The target is a recombinase family protein from the Rhizobium/Agrobacterium group: MRPLGPIRAFLYARSASDKQIALAANANKQLQHLRAYAQKRSCIVIGEACDAAKSANRLSRPGLTMVMSGATCTPPTFDLLLATNPSRLARDFDLFETIVARLTKAGIKIGFAELSAELDGLDDMQEKLLAYHSWKQGGYSEER

The starting binder is an 89-residue minibinder: SAQDEKDKARIKKMANLLLAVLEKRGHRKIHHELQAIMDDAAQDDDSDPLETLQDIVDLLEKYKDVDPVLKIALKEFRRFFNKVRRRRQ

Structure prediction before any mutation:
């Protein structure tokens, strides 16, 4: 984490549609929302990427590959990954956990614009994301 | 179509009830996957409610043995899936 500079955000979108016109519109709506969110939080946007709907269950997809490339640089090229909601990262929960684990290992924080204004701090967003992933070990029912 | 929008609204109502139950019972994995189906449907104005229903039925079939509530939900979503499918014949 860079202690004294502005937070460097990378914006990620995943379209719900593979139709060419709808794909662009869906991705643009997400990115527009994320740009406004980043500005409200005084982040600078250093990159944006998006993926098509058909790639939702694959780790190897063009937009996410751009994200991971920046995250795994030495030093990383950004501090915070922003997406509209968790399902933009993956529909499958196990893949979602894999993506989050890789970003966290690389020191990248993750924020979701739709979670609410109550997640104002970047550290608060990361803590709630980590709590979200660990709650099943706190005595909840099995998910099978 | 106007009928499709009515069908989407009913799917959303049914799914929101199930999401609340899944949250209360601590089924985070299933909750995430159901929410993801609904998120994709909401972002695509041209989404087909029959495809959304099929995705939900497939999800519930995958997890039906995890909690009895999921078998109940599966039955209700299958009923509505069949209703929508028959209307299109």
């Amino acid at each position: 984490m860079r202690p004294l500079g502005p937070i460097r955000a990378f914006l990620y979108a995943r379209s719900a549609s593979d139709k060419q016109i709808a794909l662009a519109a869906n991705a643009n709506k997400q990115l527009q929302h994320l740009r406004a969110y980043a500005q409200k939080r005084s982040c600078i946007v250093i990159g944006e990427a998006c993926d098509a709907a058909k790639s939702a269950n694959r780790l190897s997809r063009p937009g996410l590959t751009m994200v991971m490339s920046g995250a795994t640089c030495t030093p990383p090229t950004f501090d915070l990954l922003l997406a509209t909601n968790p399902s933009r990262l993956a529909r499958d929960f196990d893949l979602f956990e894999t993506i989050v684990a890789r970003l966290t290992k690389a020191g990248i924080k993750i924020g979701f614009a739709e979670l609410s204004a109550e997640l104002d701090g970047l550290d608060d967003m990361q803590e709630k994301l980590l709590a979200y992933h660990s709650w099943k070990q706190g005595g909840y029912s099995e998910e099978r | 179509s106007a009928q499709d929008e009515k069908d989407k609204a009913r799917i959303k109502k049914m799914a929101n009830l199930l999401l609340a139950v899944l949250e209360k019972r601590g089924h985070r994995k299933i909750h995430h996957e159901l929410q993801a189906i609904m998120d994709d449907a909401a972002q695509d104005d041209d989404s087909d409610p029959l495809e959304t229903l099929q995705d939900i039925v497939d999800l519930l079939e995958k997890y039906k043995d995890v909690d009895p509530v999921l078998k109940i939900a599966l039955k209700e979503f299958r009923r509505f899936f069949n209703k929508v499918r028959r209307r299109r014949q």

The site on the target combines a hydrophobic patch (Pro86, Phe93, Phe96) with polar Ser87, the basic Arg14, Arg88 and Arg91, and the acidic Asp92 and Asp94. The binder covers it mainly with its second helix. Every structure here is computed, and each mutation's effect is likewise inferred from prediction, never measured. Mutations are always in the binder, and each candidate is built on and compared with the best design so far, the baseline.

Take His32 to Phe together with Asp39 to Asn: is predicted binding stronger or weaker? Stronger. Phe32 gives up histidine's hydrogen bond to the backbone of the target's Ala90, but keeps Pro86, Phe93 and Phe96 and reaches Leu129, surroundings that suit a nonpolar ring. Asn39 retains the hydrogen bond to the target's Ser87 and adds one to Tyr132. The pose also shifts, so neither mutation can claim the credit alone. Both enter the baseline.

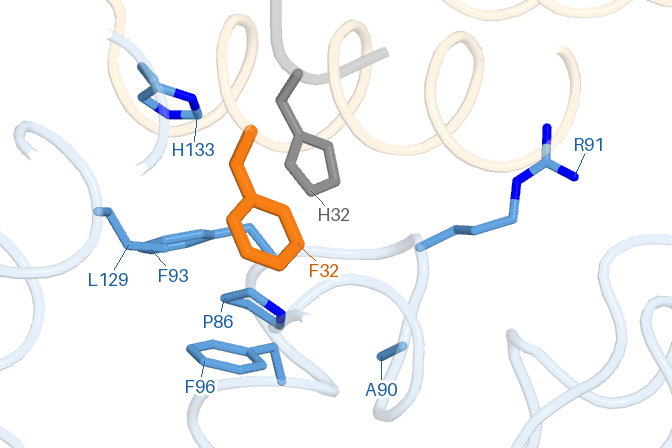
His32 to Phe, old side chain gray and new orange, with the target's Pro86, Phe93, Phe96 and Leu129 in blue. Each close-up shows one of several predicted models, with close polar atoms joined by dashes; the text follows the consensus of the predictions, so the two can differ.

Would a candidate with Ala36 to Phe and Asp44 to His bind more weakly or more strongly? Far more weakly, by prediction, and no reliable pose emerges. In the baseline, little Ala36 lies against the target's Arg91, while Asp44, in a loop, touches the target's Ala16 and hydrogen-bonds to Ser17. A phenyl ring may not fit where a methyl group sits, though either mutation could be responsible.

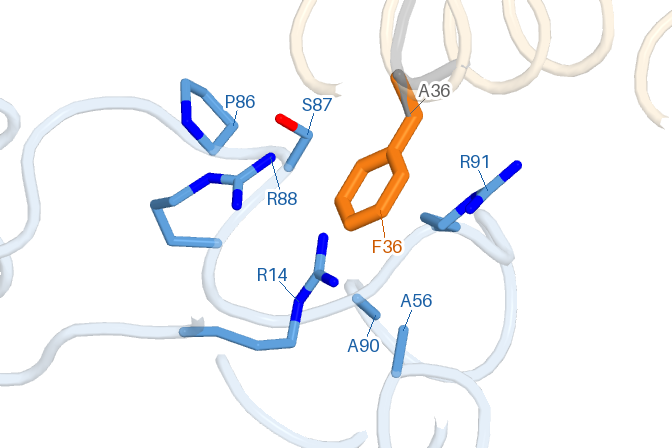
Ala36 to Phe, laid onto the earlier pose, near the target's Ser87, Ala90 and Arg91.

Should the binder do better or worse after Lys29 to Arg? Neither; predicted binding is similar. Both long, positive side chains rest on the target's Phe93 and form a salt bridge with Asp94. Arginine does the same job, and the baseline keeps lysine.

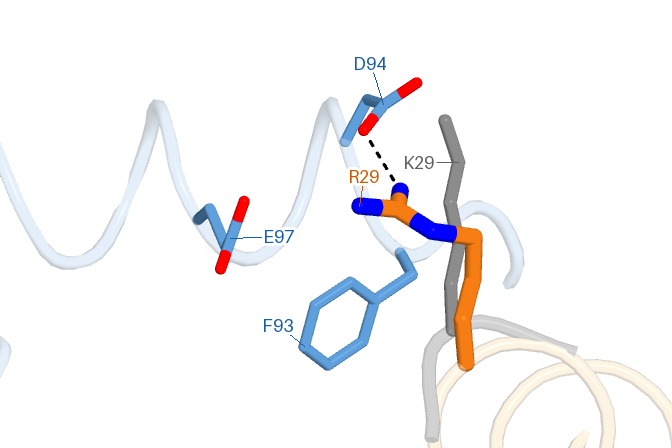
Lys29 to Arg beside the target's Phe93 and Asp94.

Which word fits predicted binding with Gln43 to Leu, stronger or weaker? Stronger. The backbone hydrogen bond to the target's Asn26 survives, and leucine now leans on Arg88, plausibly using the nonpolar stem of that side chain. Farther off, the binder's Leu19 and His31 gain hydrogen bonds to the target's Gln137, and Glu23 gains one to Ser134. Leu43 is carried forward.

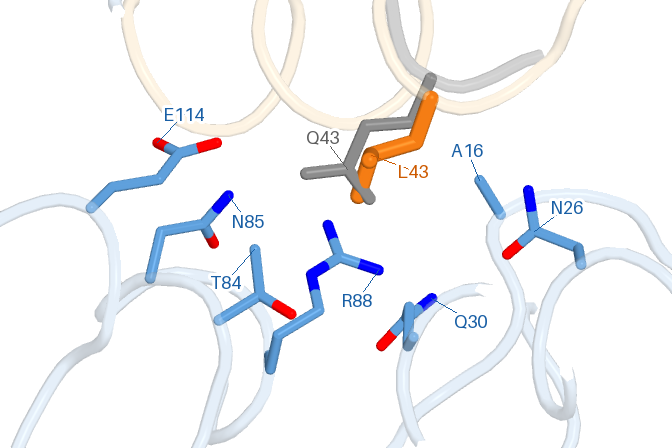
Gln43 to Leu near the target's Asn26, Gln30 and Arg88.

Would His31 to Tyr with Asp40 to Tyr weaken binding or strengthen it? The prediction is a large weakening, with no dependable placement of the binder. His31 was hydrogen-bonded to the target's His133 and Gln137, and Asp40 formed salt bridges with Arg14, Arg88 and Arg91. Replacing the negative charge in that arginine cluster with a bulky ring is the likelier cause, but this candidate cannot separate the two mutations.

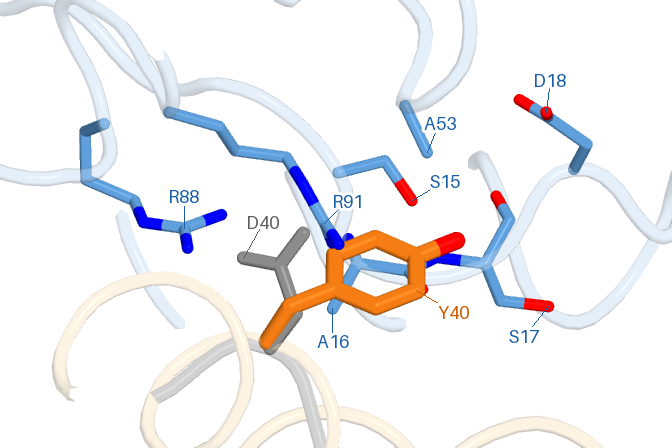
Asp40 to Tyr, laid onto the earlier pose, near the target's Ala16, Arg88 and Arg91.

Is binding expected to be better or worse after Leu19 to Gln and Asp44 to Trp? Neither, it stays about level. On the first helix, Gln19 loses leucine's hold on the target's Gln137. Trp44 trades the target's Ala16 for Ala22 while staying beside Ser17. The loop seems to have room for a large ring, which casts more suspicion on Phe36 in the earlier pair. Neither mutation is kept.

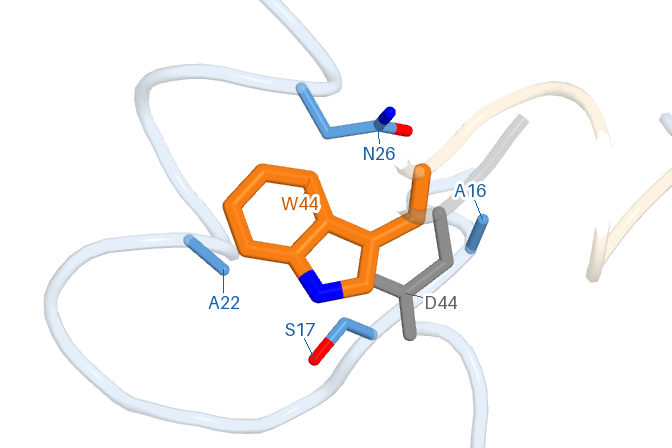
Asp44 to Trp among the target's Ala16, Ser17, Ala22 and Asn26.

For Asp44 to Asn alone, is modelled binding stronger or weaker? About equal, so Asp44 stays. Asparagine still touches the target's Ala16 but leaves Ser17, and the charge here appears dispensable. The binder's hydrogen bonds to Gln137 and Ser134 also disappear without evident cost, suggesting that they were not the main benefit of Leu43.

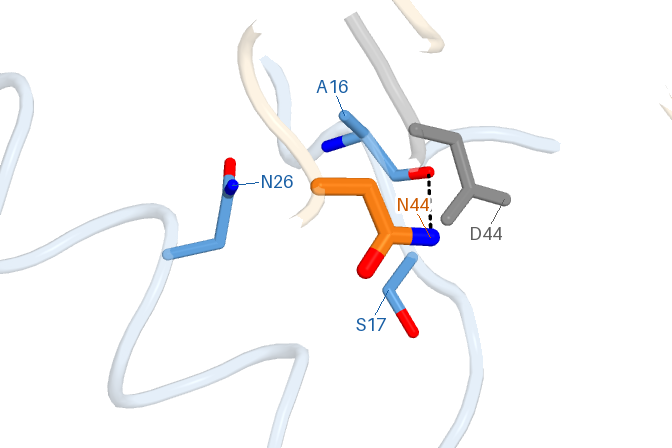
Asp44 to Asn near the target's Ala16 and Ser17.

Would Phe32 to Ile bind less tightly than the baseline, or more? Much less tightly, according to the prediction. Isoleucine still meets the target's Phe93, Leu129 and His133, but no longer Pro86 or Phe96, and some hydrogen bonds elsewhere go too. Being hydrophobic is apparently not enough: a short, branched side chain seems unable to fill the space that a flat ring spans.

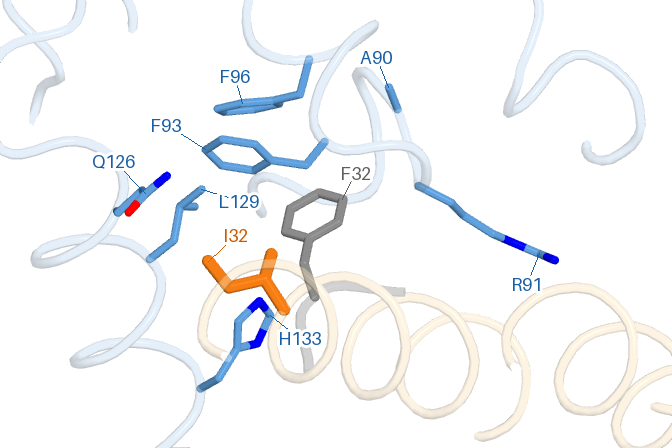
Phe32 to Ile among the target's Phe93, Phe96, Leu129 and His133.

Does the binder fare better or worse with His31 to Leu? Better, in computed binding. Leucine gives up the hydrogen bonds to the target's His133 and Gln137 and simply lies against His133. No new contact explains the gain, though burying a nonpolar side chain may cost less than stripping water from histidine. Leu31 joins the baseline.

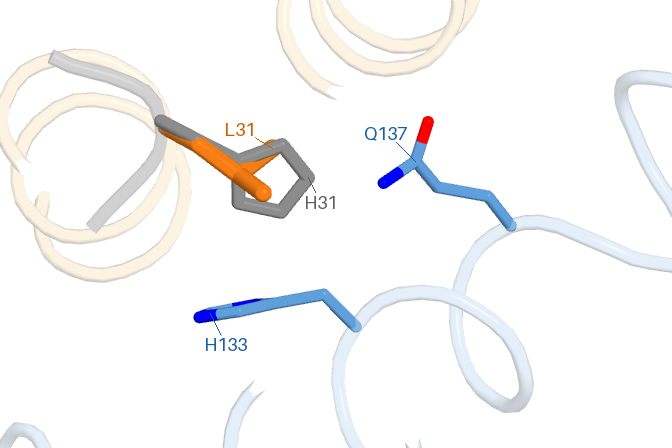
His31 to Leu beside the target's His133 and Gln137.

Stronger or weaker: what is predicted for Asn39 to His? Weaker. Histidine keeps the contact with the target's Asn85 and the hydrogen bond to Ser87, and even reaches Tyr140, but loses the bond to Tyr132. The compact amide probably fits between Ser87 and Tyr132 in a way the ring cannot.

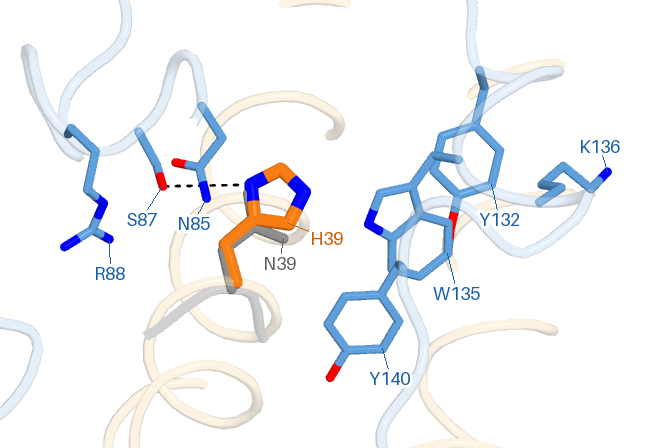
Asn39 to His among the target's Asn85, Ser87, Tyr132 and Tyr140.

Would Leu17 to Met loosen the predicted binding or tighten it? Probably neither. Leu17, on the first helix, only grazes the target's Arg144, and methionine finds no lasting partner. So peripheral a position offers little to win or lose, and the baseline stands.

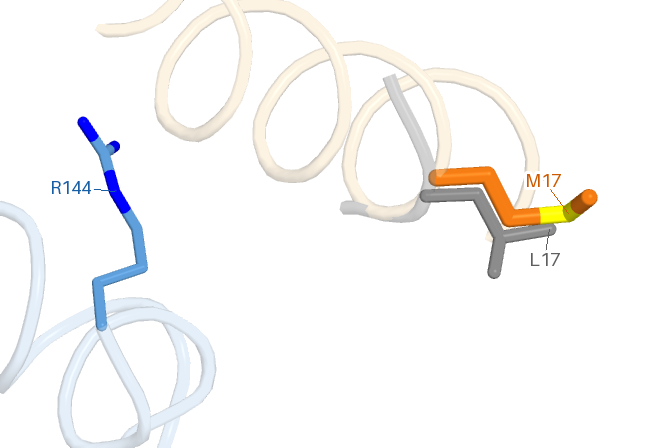
Leu17 to Met near the target's Arg144.

Should binding be better or worse after Arg28 to His with Phe32 to Ile? Far worse, the prediction says. Arg28 hardly reached the target's Gln126, whereas His28 settles against Leu130. Ile32 also touches Leu130, but loses Pro86, Asp92 and Phe96. Since Ile32 caused a large drop by itself, it is the likely cause here too, and His28 does not rescue it.

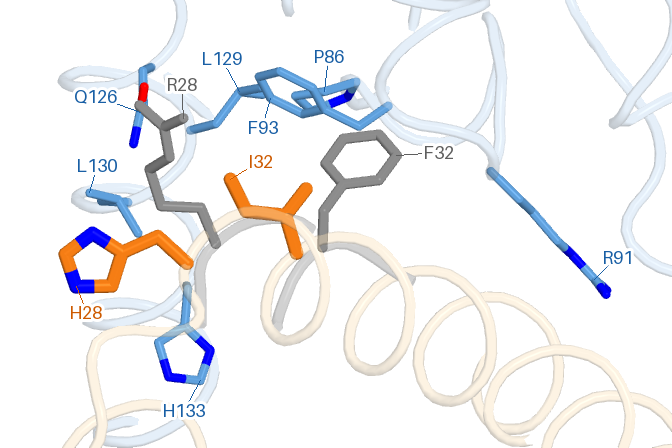
Phe32 to Ile and Arg28 to His near the target's Phe93, Gln126, Leu129 and Leu130.

With Glu33 to Arg and Lys62 to Leu, is expected binding stronger or weaker? Roughly equal. Glu33 sat near the like charge of the target's Asp92, yet also lay against Phe93 and hydrogen-bonded to its backbone; Arg33 merely brushes Arg91. On the third helix, Leu62 loses lysine's salt bridge to Asp92, and the binder's Asp55 lets go of Arg91. Relief from repulsion may offset these losses, or the contacts may matter little. The pair is not adopted.

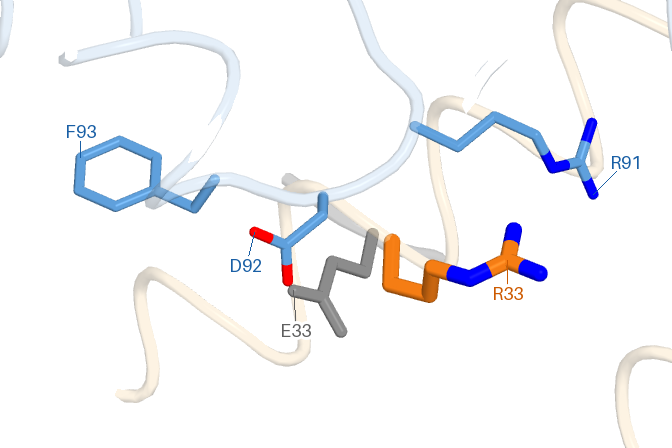
Glu33 to Arg beside the target's Arg91, Asp92 and Phe93.

Would Arg28 to Ile with Lys29 to Asn bind more weakly or more strongly? Probably neither; the predictions are close and the baseline holds. Ile28 gains a nonpolar contact with the target's Leu130, while Asn29 stays on Phe93 but loses the salt bridge to Asp94. Either that bridge is modest in value or the new contact makes up for it.

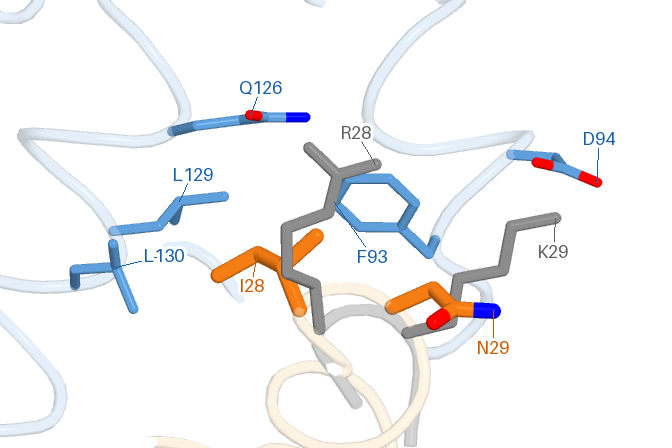
Arg28 to Ile and Lys29 to Asn near the target's Phe93, Asp94 and Leu130.

Is the binder predicted to do better or worse after Lys29 to Tyr? Worse. Tyrosine keeps the contact with the target's Phe93 but cannot form a salt bridge with Asp94. Asn29 lacked that bridge too, so the difference may lie in tyrosine's bulk, or in the absence of Ile28 to compensate.

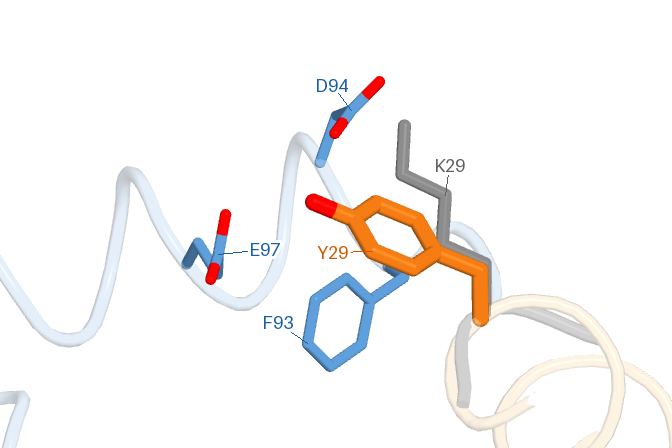
Lys29 to Tyr beside the target's Phe93, Asp94 and Glu97.

Which describes modelled binding with Lys29 to Arg and Phe32 to His, stronger or weaker? Weaker. Arg29 preserves lysine's contacts and was neutral on its own, which points to His32. Histidine regains its hydrogen bond to the backbone of the target's Ala90 and keeps Pro86, Phe93 and Phe96, but loses Leu129 and Asp92. This patch appears to value a larger nonpolar ring above a hydrogen bond.

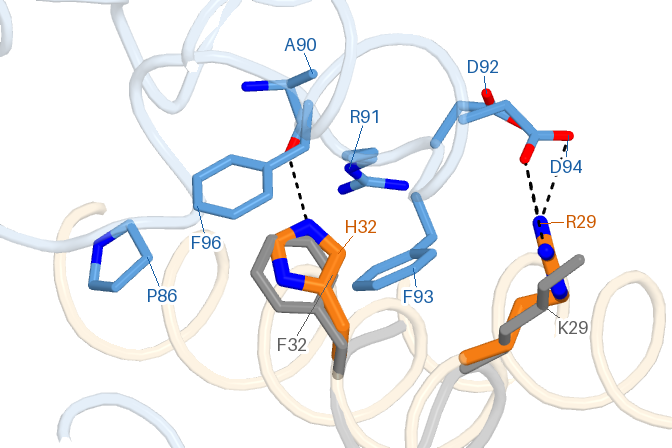
Phe32 to His and Lys29 to Arg near the target's Pro86, Ala90, Phe93, Asp94 and Phe96.

Would Asn16 to Met with Asn39 to Leu bind less well or better? Less well, by prediction. On the first helix, Met16 exchanges the target's Tyr140 for Gln137. Leu39 touches Asn85, Tyr132 and Lys136, but its side chain cannot hydrogen-bond to Ser87 or Tyr132. That loss agrees with the His39 result, although Met16 may share the blame.

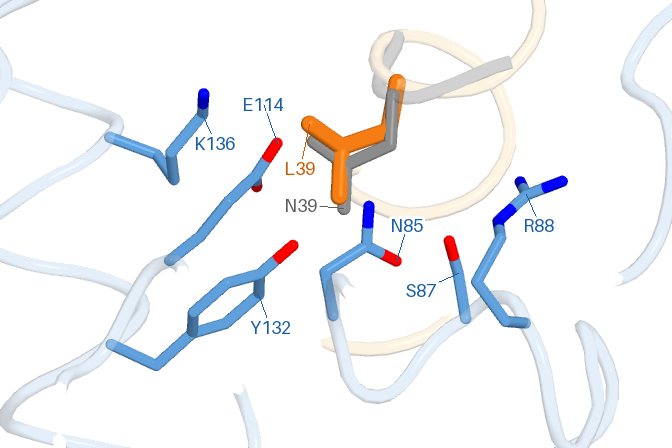
Asn39 to Leu among the target's Asn85, Ser87, Tyr132 and Lys136.

The best design overall carries His31 to Leu, His32 to Phe, Asp39 to Asn and Gln43 to Leu. It has a confidently modelled interface and is predicted to bind far better than the start.

Its sequence is: SAQDEKDKARIKKMANLLLAVLEKRGHRKILFELQAIMNDAALDDDSDPLETLQDIVDLLEKYKDVDPVLKIALKEFRRFFNKVRRRRQ

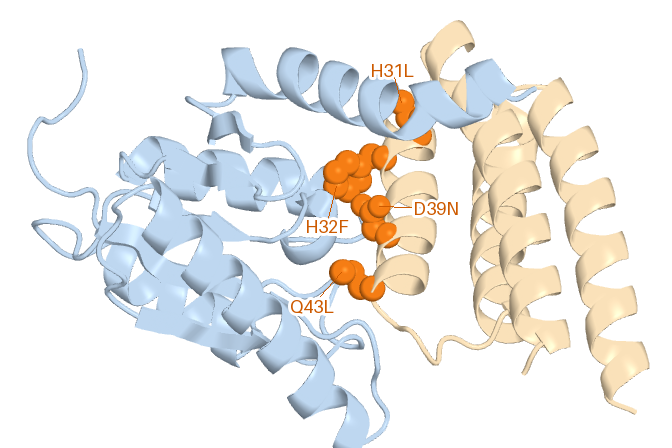
The final complex, with the target pale blue, the binder pale orange and the side chains that differ from the start as orange spheres.

So what does this target want? The predictions favor an interface carried by the binder's second helix. Position 32 does best with phenylalanine against the target's Pro86, Phe93, Phe96 and Leu129; histidine is poorer and isoleucine much poorer. Position 39 favors asparagine, hydrogen-bonded to the target's Ser87 and Tyr132, over histidine and probably leucine. At 31 and 43, leucine is preferred to the original polar residues, resting on the target's His133 and Arg88 respectively. Position 29 accepts lysine or arginine opposite the target's Asp94, while tyrosine is disfavored.

The predictions also favor keeping the binder's Ala36 small and Asp40 acidic beside the target's arginines, and avoiding large rings at both, though that evidence comes only from paired mutations. Binder positions 17 and 44, and probably 19, 28, 33 and 62, tolerate change, but the substitutions tried there bring no clear predicted gain.